Q: Which surface of the target, a bacterial DUF5655 domain-containing protein, does the binder cover?

A: A short helix, the loop after it, neighbouring strands and a second, partly acidic loop. All structures and binding changes here are computed by a model, not measured.

Q: The target reads: MSDSNATQTRLEIISDRTKDAHARIQQDFQSINPVVGLNRRMRNVGFPVDTITIDCLQTRRRIIILLNDETPETVQYQFAFKDKDPSSEFKTIQFNELTEQMLYDWIVSYFSSDKN

The starting antibody Fv reads: VH: EVQLQESGPSLVKPSQTLSLTCSVTGDSVLNDHWSWIRKFPGNKLEYMGYILLYGIIHYHPSLKSRISITRDTSKNQYYLQLNSVTTEDTATYYCASLELGVWGAGTTVTVSS VL: DIVLTQSPATLSVTPGDSVSLSCRASQSISTQLHWYQQKSHESPRLLIKYASTRESGIPSRFSGSGSGTDFTLSINSVETEDFGMYFCQQSYTPETTFGGGTKLEIK

The two are predicted to dock like this:
């Protein structure tokens, strides 16, 4: 926790929700083994955006989650693929709607889909 | 070692579309933020736009109505299209990764009848 | 837009001299300031990133300092290969901007 202006940063909160969903996935499914990545690389070119990616290496599917400092009440996301550019349109939901359960449901639904 | 090389025409007529290609070697075009930057006569540099990780695009506001930046993973290239050019678009055009600080050698484009 | 003002526009020196180049930002950009060298007919070469971090392979005679609005590139004992154009770039906002440059030339 490095942000002196908040008890817990939005990145930490979503990361914790993702870790909890990941732990339940590991208990409930042997065939779904998501890989979670966090990065702040957009900040290196001046964009105030943090990213969480959740990858299925088998299907090469990727869930992309964006946390933009300028719209802290919302989260943007897209269901995409690891080795393709995603579409330019991201969906928006409220920050508090992206619960551990929603992340669990996204992972189960998107990574259990039939090919591609 | 990441390396960038611009290619395209050196002369474009007014009202036409300028199309440039940046060939990327040493890394995948999906693994970085990529930009187009131009240097006008008189040495003024201006960013034109980015295609970022995850395909997020940002354009200079003055160019937004006539610029397009895209990439092609199969060729490991990214592209600039600038529509409806005028003589004011005469510049040296660079592709670059500003995060890595790596630039191409640049290609000079003249817009003239 | 964040304006970067470089001074002086031209700096004429003899090899062996030590010099300082200035870049001033129109608002605070923290340490999000980078220095490039560009010689004639070459691509820009990153020297210093984030105000003070020397890029790999850059000679130790180059150093950077500053934060906020005032930034300095220092060259200790200029060598003949150092002549050329130097410009700063800010990455504090997506609308990245560049300084007008300082030409370092032989006296």
């Amino acid at each position: 926790m490095s942000d002196s202006n908040a008890t817990q940063t939005r990145l930490e909160i979503i990361s914790d929700r993702t870790k909890d969903a990941h732990a339940r996935i590991q208990q409930d499914f042997q065939s779904i083994n998501p890989v979670v990545g966090l990065n702040r690389r957009m900040r290196n070119v001046g964009f105030p955006v943090d990213t969480i990616t959740i990858d299925c290496l088998q299907t090469r599917r990727r869930i992309i989650i964006l946390l933009n400092d300028e719209t802290p009440e919302t989260v943007q996301y897209q269901f995409a693929f690891k080795d393709k550019d995603p579409s330019s349109e991201f969906k928006t939901i409220q920050f508090n709607e992206l619960t551990e359960q929603m992340l669990y449901d996204w992972i189960v639904s998107y990574f259990s889909s039939d090919k591609n | 070692e990441v390396q960038l090389q611009e290619s395209g025409p050196s002369l474009v007529k007014p009202s036409q579309t300028l199309s440039l290609t940046c060939s990327v070697t040493g890394d995948s075009v999906l693994n970085d933020h990529w930009s187009w930057i131009r240097k006008f006569p008189g040495n003024k540099l201006e960013y034109m736009g980015y295609i970022l990780l995850y395909g997020i695009i940002h354009y200079h506001p003055s160019l937004k109505s006539r610029i397009s930046i895209t990439r092609d993973t199969s060729k490991n290239q990214y592209y600039l299209q600038l529509n409806s050019v005028t003589t004011e678009d005469t510049a040296t055009y660079y592709c670059a990764s500003l995060e890595l600080g790596v630039w191409g050698a640049g290609t000079t484009v003249t817009v003239s009848s | 837009d964040i304006v970067l003002t470089q001074s002086p526009a031209t700096l004429s020196v003899t090899p062996g001299d030590s010099v300082s180049l200035s870049c001033r930002a129109s608002q605070s950009i923290s340490t999000q300031l980078h220095w490039y060298q560009q010689k004639s007919h070459e691509s820009p070469r990153l020297l210093i990133k984030y105000a003070s971090t020397r890029e790999s392979g850059i000679p130790s005679r180059f150093s950077g300092s500053g934060s906020g609005t005032d930034f300095t590139l220092s060259i200790n004992s200029v060598e003949t290969e150092d002549f050329g154009m130097y410009f700063c770039q800010q990455s504090y906002t997506p609308e990245t901007t560049f300084g007008g440059g300082t030409k370092l030339e032989i006296k």

What touches what?

A: Numbering is sequential along each chain. Residues marked HC or LC belong to the binder's heavy or light chain, and unmarked ones to the target. HC D32 and HC E99 form salt bridges with helical R41. HC CDR2 covers M42, F47 and the strands, LC CDR3 meets G46 and F47, and HC L30 and HC R71 reach the acidic loop. Each round is compared with the incumbent, the best design so far.

Q: How does HC L30Q+L53Y fare?

A: It comes out behind in the prediction. HC L30 rests against D83 and K84, whereas glutamine finds no steady partner. HC Y53 keeps the leucine's contact with R41 and adds N39, but neighbouring HC Y54 loses its N39 hydrogen bond and its hold on M42 and I64. Either replacement could be responsible.

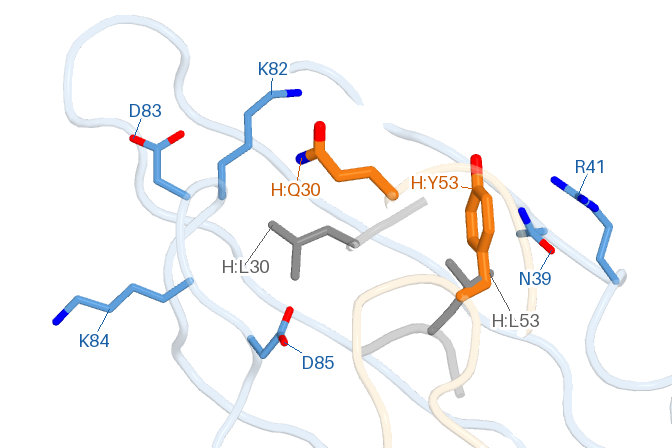
HC L30Q+L53Y near N39, R41, D83 and K84, with old side chains gray, new ones orange and target residues blue. Each close-up shows one of several predicted models, with close polar atoms joined by dashes; only those that persist from model to model count as bonds in the text.

Q: And HC L30Y+N31R?

A: The prediction is about level, so the incumbent stays. Tyrosine only grazes the acidic loop. HC R31 keeps the asparagine's hydrogen bond to R41, which uses the binder's backbone. HC Y54 loses the same contacts as before, so those losses alone need not be costly.

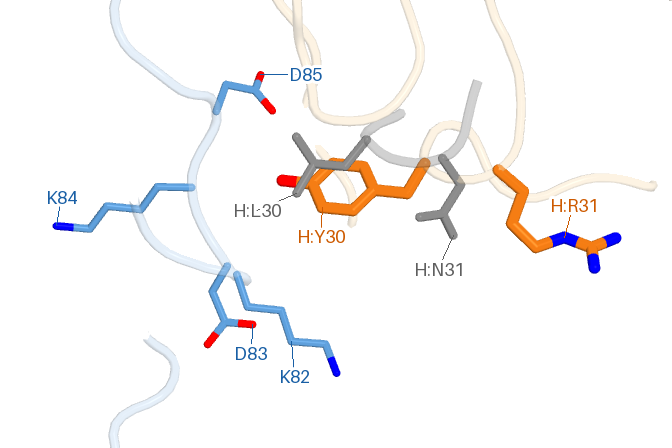
HC L30Y+N31R with K82, D83, K84 and D85.

Q: What about HC H33Y+Y54L?

A: The modelled interface deteriorates sharply. HC Y33 preserves the histidine's helix contacts and adds a hydrogen bond to the M42 backbone. In CDR2, HC L54 retains T51 and I64 and gains P86, but gives up N39, M42 and T53. Leucine may cover the strands less well than a broad ring, though the replacements aren't separated.

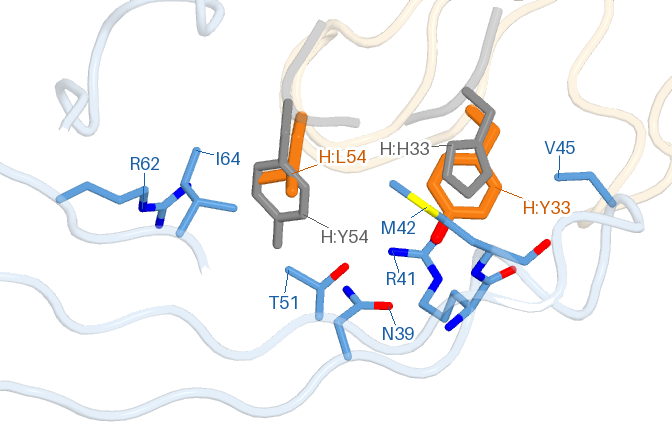
HC H33Y+Y54L with N39, R41, M42, T51 and I64.

Q: Next, HC L98G+LC P94R?

A: The calculation shows no real preference, and neither is kept. HC position 98, in CDR3, hardly reaches the target with either residue. LC R94 keeps the proline's F47 contact, loses G46 and forms a salt bridge with E70. Gains and losses may cancel.

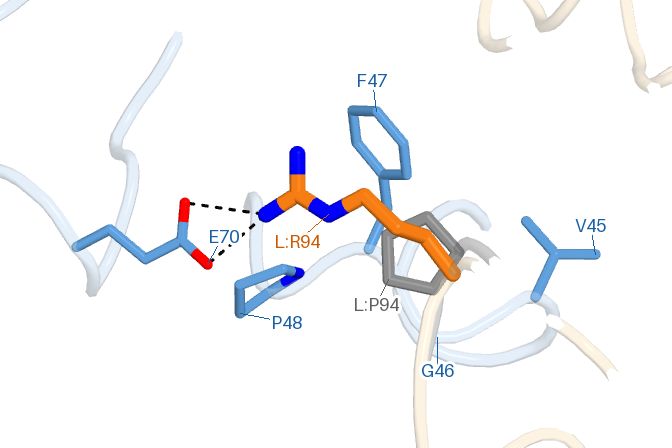
LC P94R with G46, F47 and E70.

Q: What does HC Y54R+E99K do?

A: It is a much poorer predicted binder, with no reliable placement on the target. Lysine puts positive charge where HC E99 pairs with R41 and hydrogen-bonds to N44, while arginine replaces a ring lying against nonpolar M42 and I64. Both are plausible liabilities.

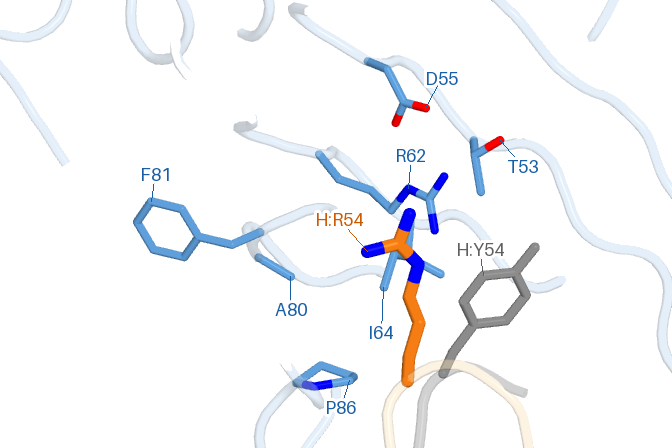
HC Y54R laid onto the earlier design's pose, with T53, R62 and I64.

Q: And HC Y54M+LC S91H?

A: This pair is disfavored by the calculation. Methionine holds only T51 and T53 of the tyrosine's partners. LC H91 keeps the serine's backbone bond to G46, and adds V45 and a hydrogen bond to the N44 backbone. That points tentatively to the missing ring as the cost.

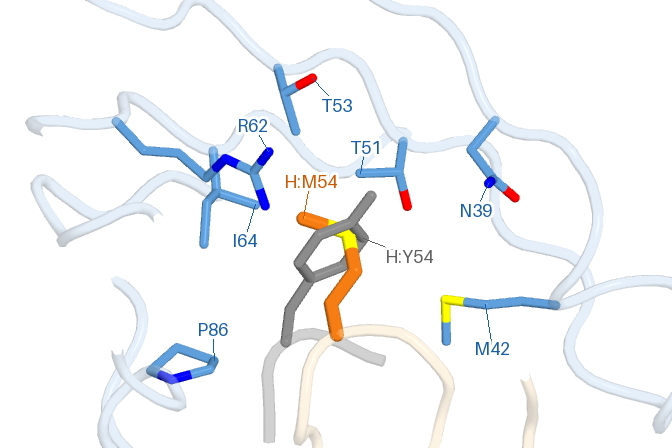
HC Y54M with N39, M42, T51, T53 and I64.

Q: How about HC L52W+E99A?

A: It falls far behind in the prediction, and the model cannot settle on a pose. Alanine cannot make the glutamate's bonds to R41 and N44, and tryptophan may be too bulky where HC L52 meets F47. Either could be enough.

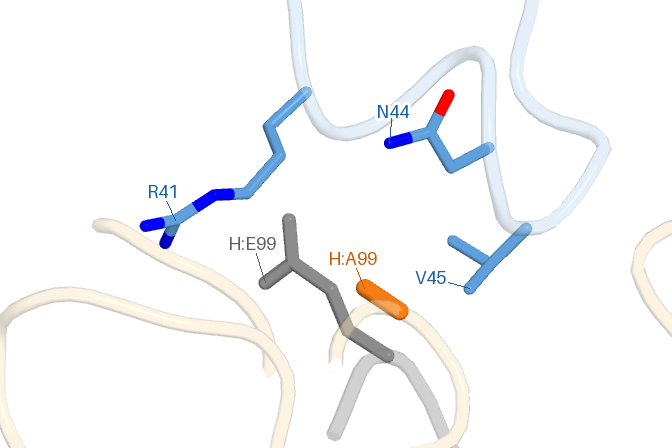
HC E99A with R41, N44 and V45.

Q: What happens with HC L30E+LC S91E?

A: The modelled interface deteriorates, and the binder docks differently. HC E30 leaves the D83 and K84 site for a salt bridge with R40. LC E91 trades the G46 backbone bond for L57 and a salt bridge with K82. These charge pairs belong to another pose, so they don't reinforce the original one.

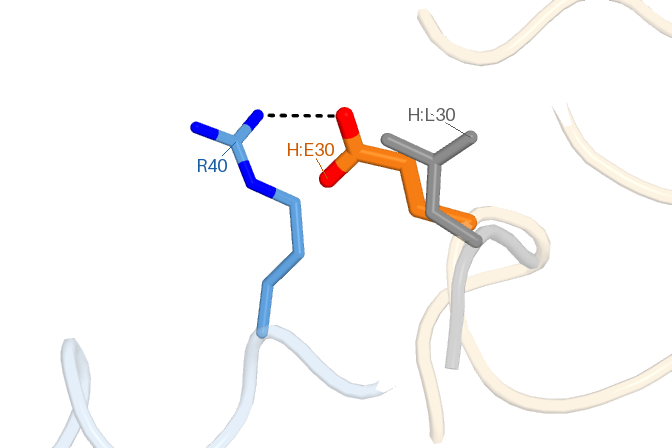
HC L30E with R40, the old binder laid onto the new pose.

Q: And HC I56L+LC P94S?

A: Predicted binding is essentially unchanged, and the incumbent stands. Leucine fills the same greasy patch of M42, L66 and F90 as isoleucine. Serine stays against F47 and bonds backbone to backbone with G46, using an amide hydrogen that proline lacks.

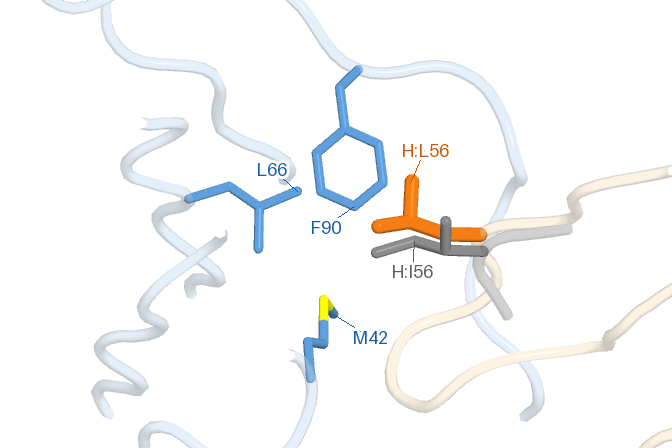
HC I56L with M42, L66 and F90.

Q: What of LC Y92H+P94R?

A: It comes out ahead in the prediction and becomes the incumbent. LC R94 keeps F47 and now makes both the E70 salt bridge and the G46 backbone bond. LC H92, like the tyrosine, only brushes G46. The arginine looks useful, but its earlier pairing was neutral, so it cannot take sole credit.

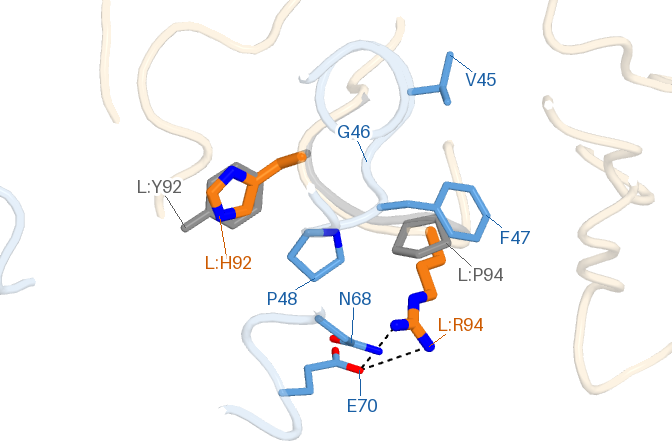
LC Y92H+P94R with G46, F47 and E70.

Q: From there, HC L53F+G55Y?

A: The calculation strongly disfavors it and finds no dependable pose. In the incumbent, HC L53 leans on R41 and the HC G55 backbone hydrogen-bonds to D85. Two more large rings flanking HC Y54 may crowd the loop, but no contacts are available to confirm that.

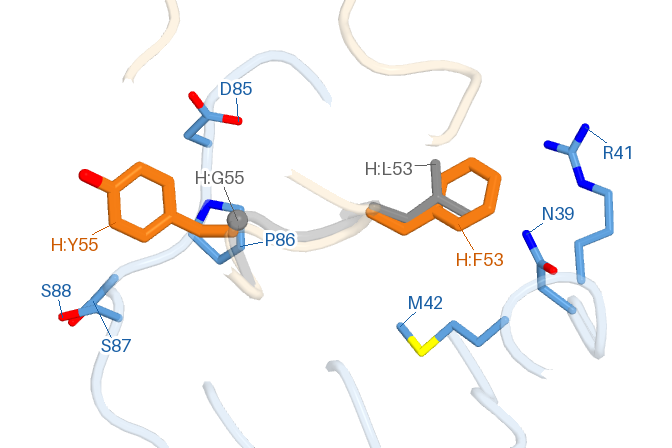
HC L53F+G55Y with R41, D85, P86 and S87.

Q: And HC L30Y+L52Y?

A: This is a far poorer predicted binder. HC Y30 adds D85 and a hydrogen bond to the K84 backbone. HC Y52 lies on M42 and V45 instead of the leucine's F47, while HC H33 loses M42 and its bond to the R41 backbone. Since HC L30Y appeared in a neutral pair, bulk at HC position 52 is the likelier cause.

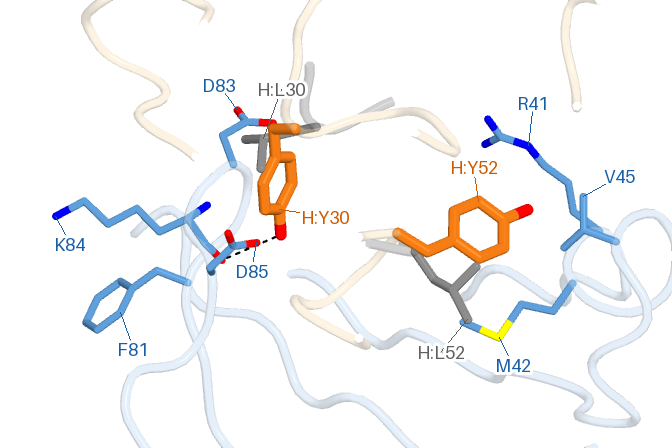
HC L30Y+L52Y with R41, M42, V45, K84 and D85.

Q: What about HC Y50A+G55H?

A: The modelled interface improves, and both replacements join the incumbent. Alanine gives up the tyrosine's contacts with V45 and F47. Where glycine offered only a backbone bond, HC H55 hydrogen-bonds to D85 and the P86 backbone and lies along the loop from D85 to S88. Its compact polar ring plausibly suits that loop, though the alanine may contribute too.

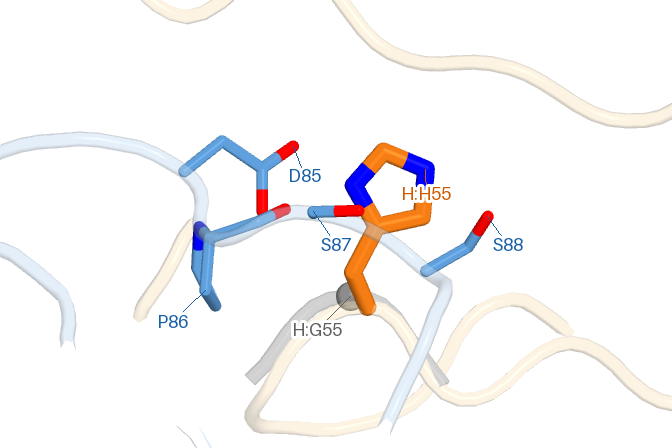
HC G55H with D85, P86, S87 and S88.

Q: How does HC L30I+LC Y50A compare?

A: It is about even in the prediction, so neither carries forward. Isoleucine keeps the leucine's current partners, K84 and D85, and adds D83. Alanine in LC CDR2 removes the tyrosine's hydrogen bond to N44, which is either dispensable or offset.

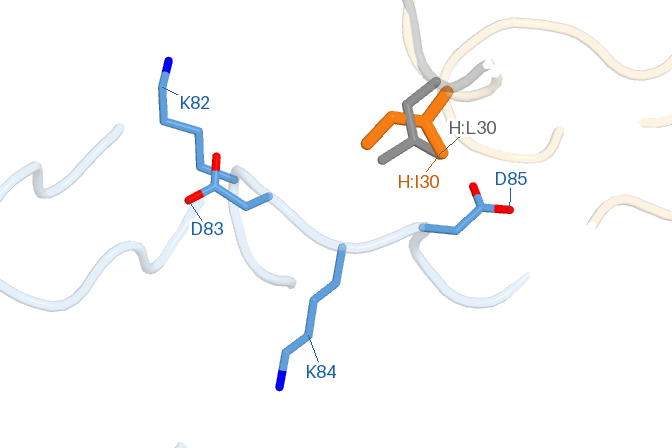
HC L30I with D83, K84 and D85.

Q: And HC Y54V+LC R94N?

A: It lands well behind in the prediction. Valine loses all the tyrosine's partners and touches only F90, which HC I56 releases. Asparagine keeps G46 and F47 but loses the E70 salt bridge. Designs without that bridge have been tolerable, so the short valine is the stronger suspect.

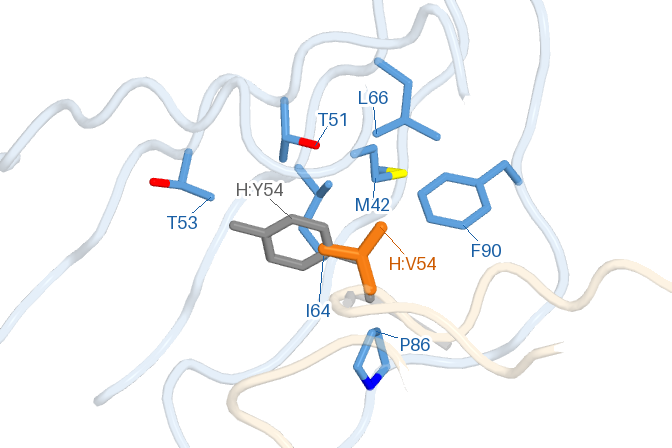
HC Y54V with M42, T51, T53, I64 and F90.

Q: Which design is best overall?

A: The one carrying HC Y50A+G55H and LC Y92H+P94R, a far better predicted binder than the start, with a confidently modelled interface: VH: EVQLQESGPSLVKPSQTLSLTCSVTGDSVLNDHWSWIRKFPGNKLEYMGAILLYHIIHYHPSLKSRISITRDTSKNQYYLQLNSVTTEDTATYYCASLELGVWGAGTTVTVSS VL: DIVLTQSPATLSVTPGDSVSLSCRASQSISTQLHWYQQKSHESPRLLIKYASTRESGIPSRFSGSGSGTDFTLSINSVETEDFGMYFCQQSHTRETTFGGGTKLEIK

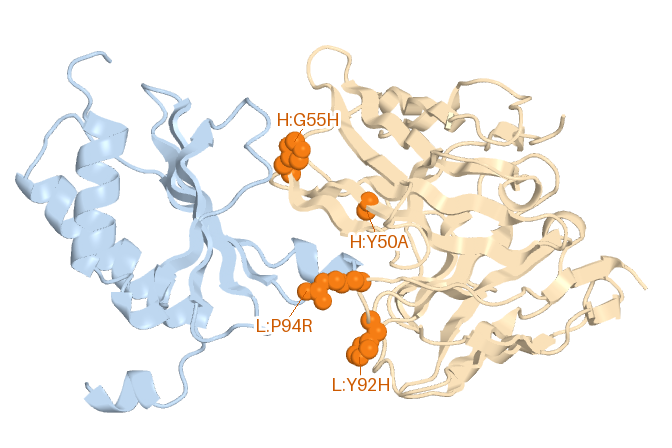
The final complex, target pale blue and binder pale orange, with side chains changed from the start as orange spheres.

Q: So what does this target want from a binder?

A: The predictions favor acidic HC D32 and HC E99 around R41, with HC H33 against the helix. They favor tyrosine at HC 54 across M42 and the strands, and aliphatic side chains at HC 52 beside F47 and HC 56 beside M42 and F90. On the acidic loop, the favored design places HC H55 and HC R71 at D85. At the other edge, LC S91 and LC R94 bond to the G46 backbone, and the arginine reaches E70.

The calculation disfavors designs that replace HC Y54, remove the acid at HC 99, put large rings at HC 52 or at HC 53 and 55 together, or install glutamates at HC 30 and LC 91. Because every round changes a pair, these preferences remain inferences about individual residues.